# Substitutions in a nanobody against a STAS domain-containing protein

The target was a STAS domain-containing protein.

Target sequence: MPPADRINLTEVEGVKVVRFHDRQLFDERTVREVAEQIAVSLPNDGSRIKMVLDFSDVSLISSTLLSKLILLQRRVDASHGKMRLCELSPVLQQVFRTSNLDRLFGIDRDLRSALEVLQLV

Starting nanobody, numbered sequentially along the chain: QLQLVESGGGLVQAGGSMRLSCAASGTIENYLMGWHRQAPGKQRELVARILSKYTYYDDSVKGRFTISRDNTKNTVYLQMNSLKVEDTAVYYCAAEDVDGDDVFEGPQYWGQGTQVTVSS

Here is the predicted structure of the unmutated complex.
């Protein structure tokens, strides 16, 4: 039986947009498979990575997911690209704030706002 | 240290088919394996990748190329059908460790490449 698809990946004007199929990105298998599926889609040809992570369907995240997001941000920075997070619920916004991660990531209210920021890059 | 050796390249007529193989010196089960290509005067570009059951293809090869793996033989394949002159390139096998903190680091191991030439 194949592993479940964990993400939906689309592209809008050169920006990769990732949405998550799971409402809870908490258990280690789910988080690992999410990170792996993102990694499969990332370019290795020196191009700039522009991406948005859309959390509109996500209610819970783990510290393991936060660690993967930090690694992803580093990879995006190494490409001279830019990554935005959007649609964080109030609970998730508080998770980022209490972890002092709200300063590490670009966070926008919604996908439209995130795309506008990335078009200026 | 993982070593990768490509084989199966050569000359083929447009519209033809070819299968590339990449033999690894060790276990590849937990690596994100991929094929890249470099045409004369161009930068190396990603062609296809495979991790477990997940695959990725560049738009230029979707529907024509198929990546697969045999973990018992530590080998990755690229089946190339409906070949076009613009597929002419050196094809490289690559391995990326996606475990733990390396998940987004990109390929760590590369083969030496095999030439594919598609004639009209």

All structures and binding outcomes here were computed by a prediction model, and none was measured experimentally.

## Candidate 1: p.Gly100Gln

In the starting nanobody, Gly100 of CDR3 made a backbone hydrogen bond to target Lys68. Replacing it with glutamine brought a predicted loss. The candidate could not be placed reliably on the target, perhaps because the loop needed glycine's backbone flexibility.

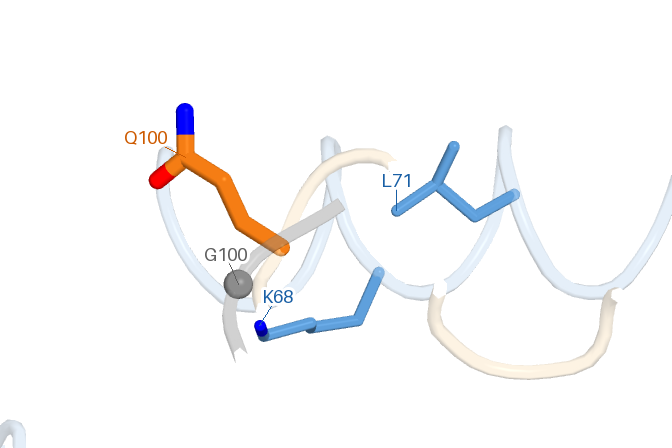
The p.Gly100Gln substitution beside target Lys68 and Leu71, with the old residue gray, the new one orange and target residues blue. Only one of the repeated predictions is pictured each time, with dashes for its possible hydrogen bonds; only those that persist from model to model count as bonds in the text.

## Candidate 2: p.Glu96Asn

Glu96 in CDR3, which only grazed target Asn44, became the shorter, neutral asparagine. The change was predicted to be damaging. No dependable binding geometry emerged, and so faint an original contact did not explain the loss.

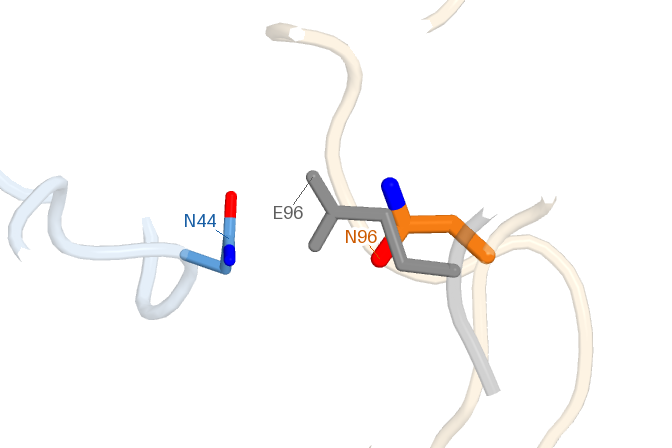
The p.Glu96Asn substitution beside target Asn44.

## Candidate 3: p.Arg49Ile/p.Tyr54Phe

Both substitutions lay in CDR2. Arg49 had hydrogen-bonded to the target backbone at Ala39, Val40 and Leu42 and rested against Val40. Tyr54 had packed against target Pro3 and Gln37, with hydrogen bonds to Gln37 and the backbone of Pro3 and Ala4.

The pair was far inferior to the start by the score, and its placement was uncertain. Both side chains had lost their hydrogen-bonding groups, so this candidate alone could not assign the cause.

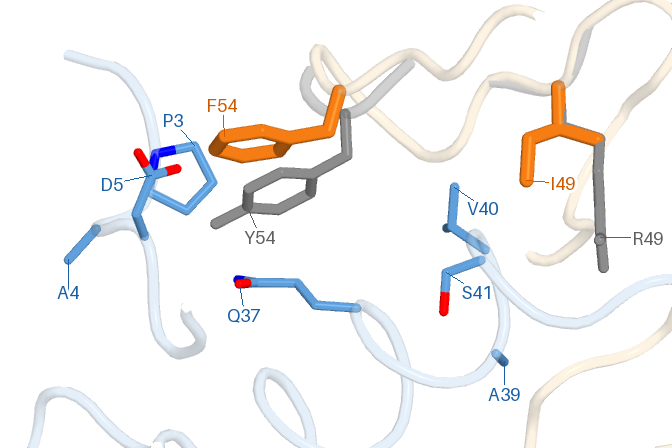
The p.Arg49Ile/p.Tyr54Phe variant laid onto the earlier pose, with target Pro3, Gln37, Ala39 and Val40 among the residues drawn.

## Candidate 4: p.Tyr54Phe

This substitution removed only the Tyr54 hydroxyl, the group able to hydrogen-bond to target Pro3, Ala4 and Gln37. A large predicted gain made this the best design so far.

Phe54 lay against target Pro3, Asp5 and Gln37. The site probably suited a plain aromatic ring, which could settle without having to satisfy a hydroxyl. The result also implicated the removal of binder Arg49 in the previous loss.

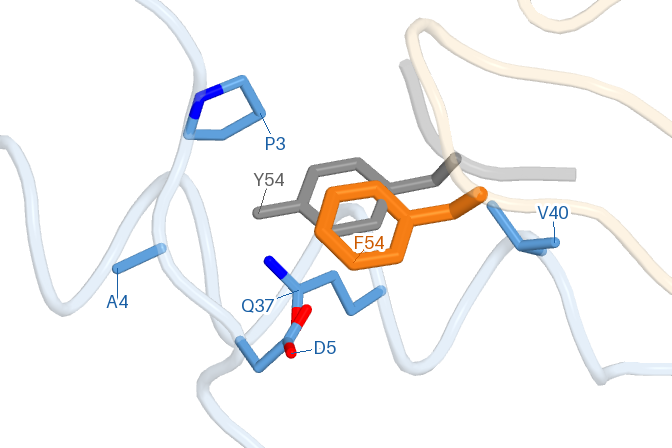
The p.Tyr54Phe substitution among target Pro3, Ala4, Asp5, Gln37 and Val40.

## Candidate 5: p.Asp101Leu/p.Phe104Leu

With Phe54 carried forward, two CDR3 residues became leucine. Asp101 had only brushed target Leu71, whereas Phe104 had nestled among target Ala35, Ile38, Ala39, Leu42, Leu71, Leu72 and Arg75. The modelled interface deteriorated sharply.

Leu101 packed against Leu71, but Leu104 held no lasting contact, and the nanobody shifted, bringing its Arg49 near the likewise positive target Arg75. Vacating the largely hydrophobic pocket was a plausible cause, although the substitutions were not separated here.

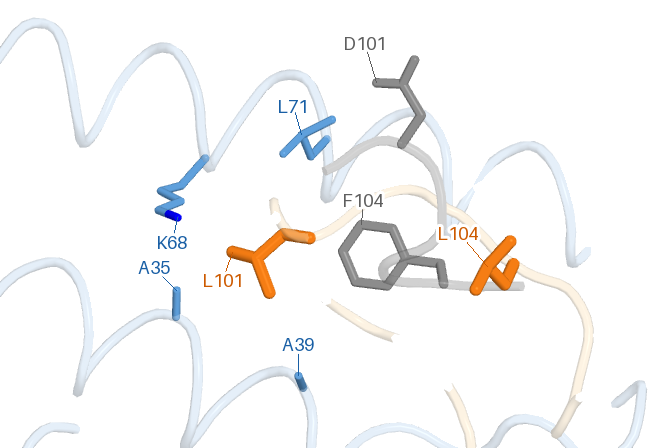
The p.Asp101Leu/p.Phe104Leu pair near target Ala35, Ala39, Lys68 and Leu71, with the old binder laid onto the new pose.

## Candidate 6: p.Phe104Asp

Aspartate replaced the Phe104 ring that sat between the target's helices. The result was a predicted loss. The binder moved, and Asp104 touched target Ala78 instead. A small, charged side chain was probably a poor match for the nonpolar pocket.

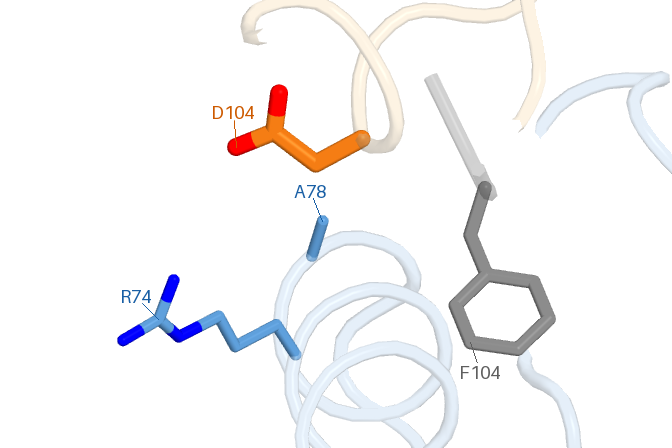
The p.Phe104Asp substitution near target Arg74 and Ala78, with the old binder laid onto the new pose.

## Candidate 7: p.Phe54Met/p.Glu96Ser

Binder Phe54 had contacted target Pro3, Asp5 and Gln37, while Glu96 had scarcely reached target Asn44. Changing both was predicted to be severely damaging.

Met54 kept only Gln37, and Ser96 had no stable partner. Binder Lys53 also lost its salt bridge to Asp5 and its hydrogen bond to the Pro3 backbone. Flexible methionine may have supported CDR2 less well than a flat ring, but serine could have contributed.

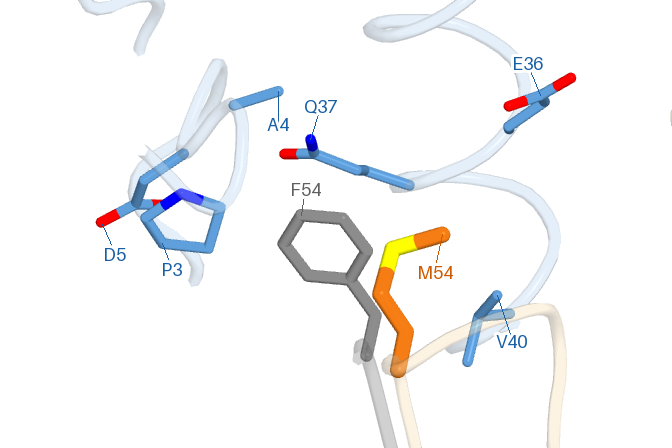
The p.Phe54Met substitution among target Pro3, Ala4, Asp5, Glu36, Gln37 and Val40.

## Candidate 8: p.Leu51Ala/p.Phe54Tyr

This candidate shortened CDR2 Leu51, which lay on target Glu36 and Val40, and restored the hydroxyl to the ring facing Pro3, Asp5 and Gln37. By the score, it was inferior to the best design so far.

Ala51 no longer reached Val40. Tyr54 hydrogen-bonded to Asp5 and Gln37 but left Pro3, and binder Lys53 again lost its salt bridge. The new hydrogen bonds apparently did not make up for the lost contacts.

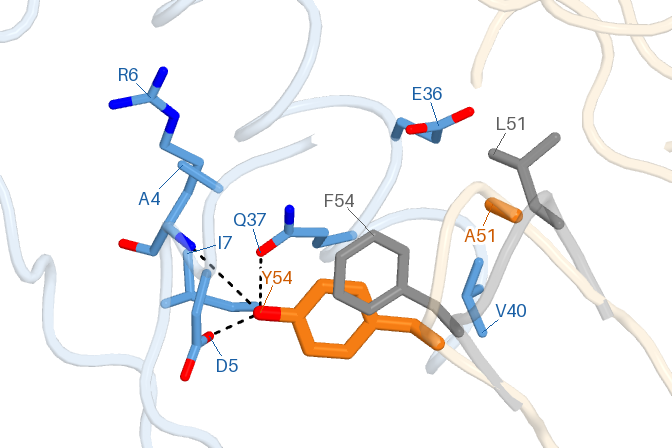
The p.Leu51Ala/p.Phe54Tyr pair with target residues including Asp5, Glu36, Gln37 and Val40.

## Candidate 9: p.Asp101Asn/p.Phe104Tyr

Binder Asp101, at the edge of target Leu71, lost its charge, and the pocket-filling Phe104 gained a hydroxyl. The modelled interface deteriorated.

In a shifted pose, Asn101 skimmed target Leu71 and Arg74, while Tyr104 retained only Arg75, through packing and a backbone hydrogen bond. The pocket may have had no room or partner for a hydroxyl, though neither substitution was tested alone.

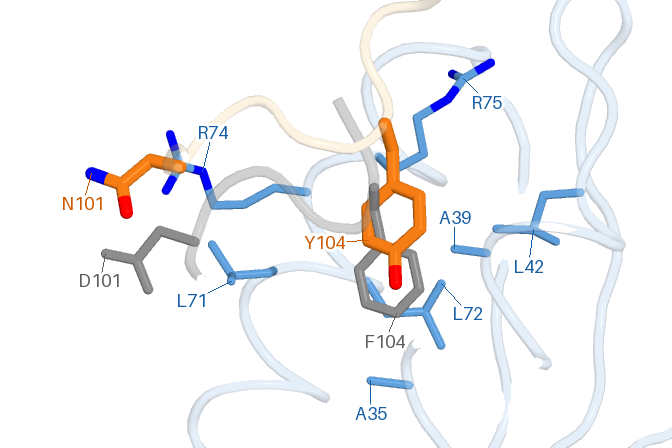
The p.Asp101Asn/p.Phe104Tyr pair with target residues including Leu42, Leu71, Leu72, Arg74 and Arg75.

## Candidate 10: p.Phe104Leu

Here leucine replaced Phe104 in the pocket between the target's helices, with no accompanying change. A predicted loss followed.

Leu104 found no persistent contact and the pose moved, suggesting that hydrophobicity without the ring's size and shape was insufficient. The larger loss in candidate 5 suggested that p.Asp101Leu had added a cost there.

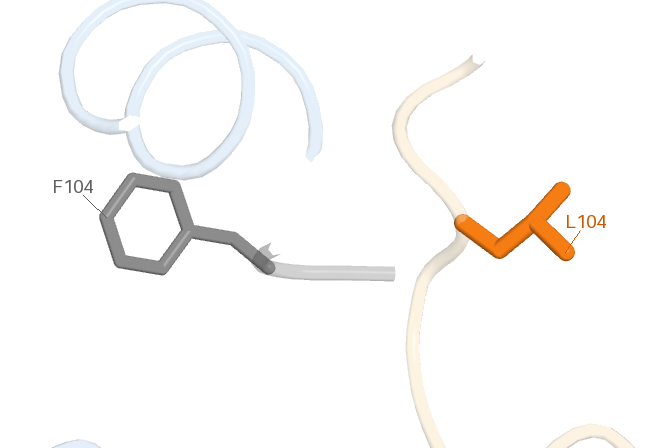
The p.Phe104Leu substitution, with the old binder laid onto the new pose and no target residue close enough to draw.

## Candidate 11: p.Glu96Leu/p.Phe104Val

Aliphatic residues replaced both Glu96, on the fringe of target Asn44, and Phe104 in the pocket. This candidate scored far below the best design so far.

The binder shifted, leaving Leu96 in glancing contact with target Asn44 and Arg75, and Val104 with Ala78. Valine was probably too small to fill the pocket, although its share of the loss was unknown.

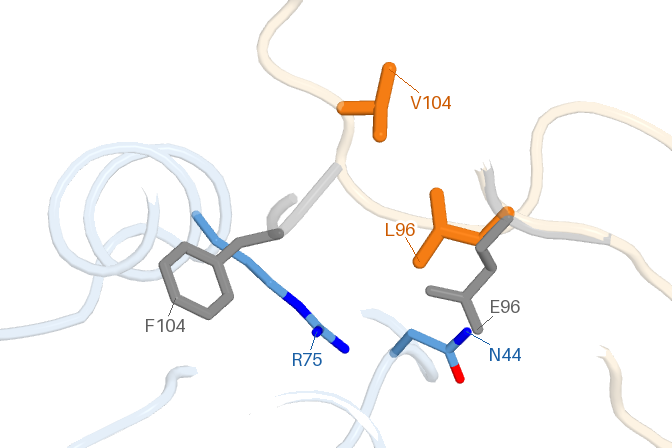
The p.Glu96Leu/p.Phe104Val pair near target Asn44 and Arg75, with the old binder laid onto the new pose.

## Candidate 12: p.Phe54Asp

The binder's ring against target Pro3, Asp5 and Gln37 gave way to aspartate. The predicted loss was large, and no trustworthy pose was found. Removing the packing surface while placing a negative charge near Asp5 was the likely reason.

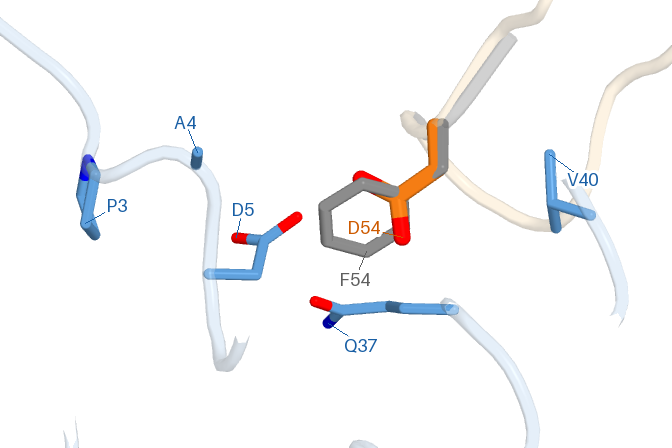
The p.Phe54Asp substitution among target Pro3, Ala4, Asp5, Gln37 and Val40.

## Candidate 13: p.Glu96Gln/p.Asp102Asn

Two CDR3 acids became their amides. Glu96 had lightly touched target Asn44, and Asp102 had no consistent target contact. The pair was predicted to be advantageous and, with Phe54, became the best design so far.

Gln96 hydrogen-bonded to Asn44, while Asn102 still lacked a steady partner. Binder Asp101 and Val103 gained packing against target Leu71 and Glu36, respectively. Glutamine may have offered an amide with the reach that asparagine lacked at position 96, but the gain could only be credited to the pair.

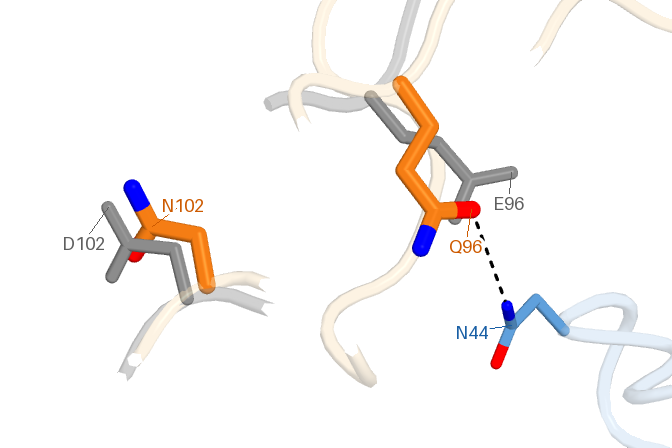
The p.Glu96Gln/p.Asp102Asn pair with target Asn44.

## Candidate 14: p.Phe54Tyr/p.Gln108Thr

On this new background, tyrosine replaced Phe54 against target Pro3, Asp5 and Gln37, and threonine replaced CDR3 Gln108, which had no lasting target contact. The combination was inferior by the score.

Tyr54 hydrogen-bonded to Asp5 and Gln37 but lost Pro3, and binder Val98 came away from target Glu36. Thr108 remained uninvolved, making the hydroxyl the likelier cause.

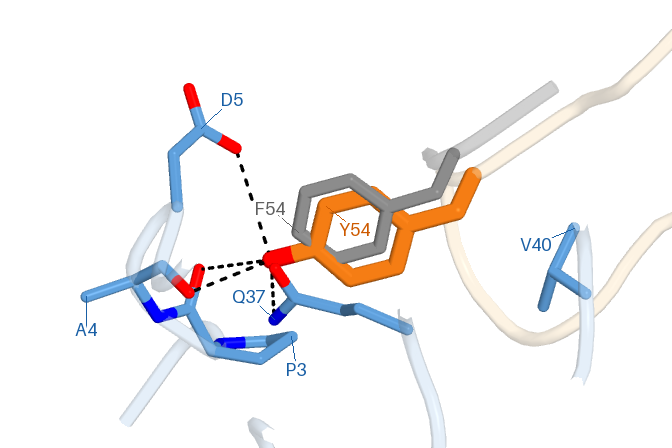
The p.Phe54Tyr substitution among target Pro3, Ala4, Asp5, Gln37 and Val40.

## Candidate 15: p.Gln108Thr

Binder Gln108, without a stable partner on the target, was now changed alone. The substitution was predicted to be tolerated, with essentially no change, and was not carried forward. Thr108 made no steady contact either, which probably explained the neutral result.

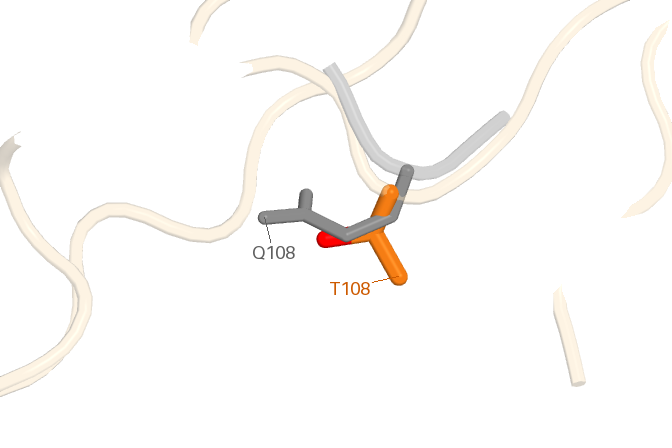
The p.Gln108Thr substitution, with no target residue close enough to draw.

## Candidate 16: p.Phe54Tyr

The only change was a hydroxyl on the binder's ring facing target Pro3, Asp5 and Gln37. The modelled interface deteriorated, so Phe54 stayed.

Tyr54 packed against Asp5 and Gln37 and hydrogen-bonded to Gln37 and the Ala4 backbone, but lost Pro3. These bonds probably did not repay the cost of stripping water from the hydroxyl and accommodating it.

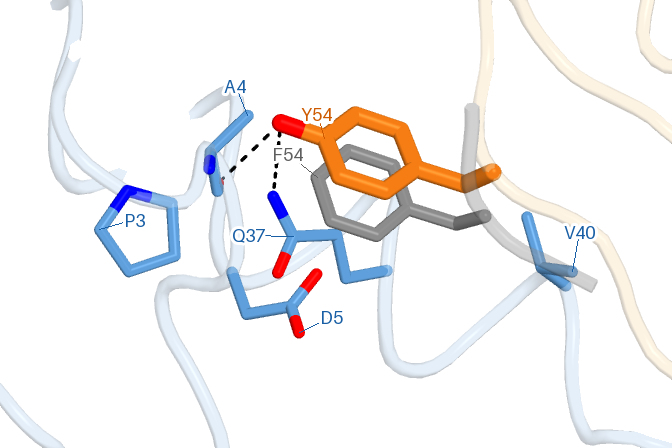
The p.Phe54Tyr substitution beside target Pro3, Ala4, Asp5, Gln37 and Val40.

## The final design

Candidate 13 was the best overall, carrying p.Tyr54Phe/p.Glu96Gln/p.Asp102Asn. It was far superior to the start by the score, and its interface was predicted with confidence.

Final sequence: QLQLVESGGGLVQAGGSMRLSCAASGTIENYLMGWHRQAPGKQRELVARILSKFTYYDDSVKGRFTISRDNTKNTVYLQMNSLKVEDTAVYYCAAQDVDGDNVFEGPQYWGQGTQVTVSS

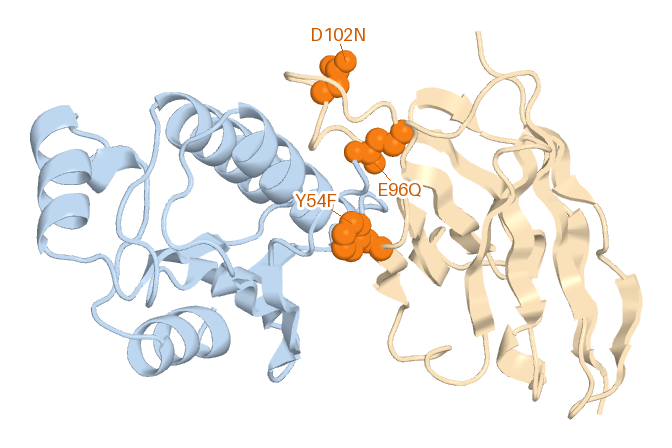
The whole final complex, with the target pale blue, the binder pale orange and side chains that differ from the start as orange spheres.

## What the predictions favored

The predictions favored phenylalanine at two binder positions. Phe104 filled the hydrophobic pocket between the target's helices, and every candidate with leucine, valine, aspartate or tyrosine there shifted and scored lower. Phe54 covered target Pro3, Asp5 and Gln37, beside the salt bridge from binder Lys53 to Asp5. Tyrosine and aspartate were inferior at position 54, as was a pair containing methionine.

Around these anchors, the favored design kept Arg49 bonded to the target backbone, Leu51 against target Glu36 and Val40, and Gly100 bonded to target Lys68. Neutral amides at binder positions 96 and 102 were favored together, with Gln96 reaching target Asn44, while position 108 accepted glutamine or threonine. The changes to avoid, by these predictions, were shrinking either aromatic anchor, making either more polar, replacing Arg49 with isoleucine or Gly100 with glutamine, and shortening position 96 to asparagine.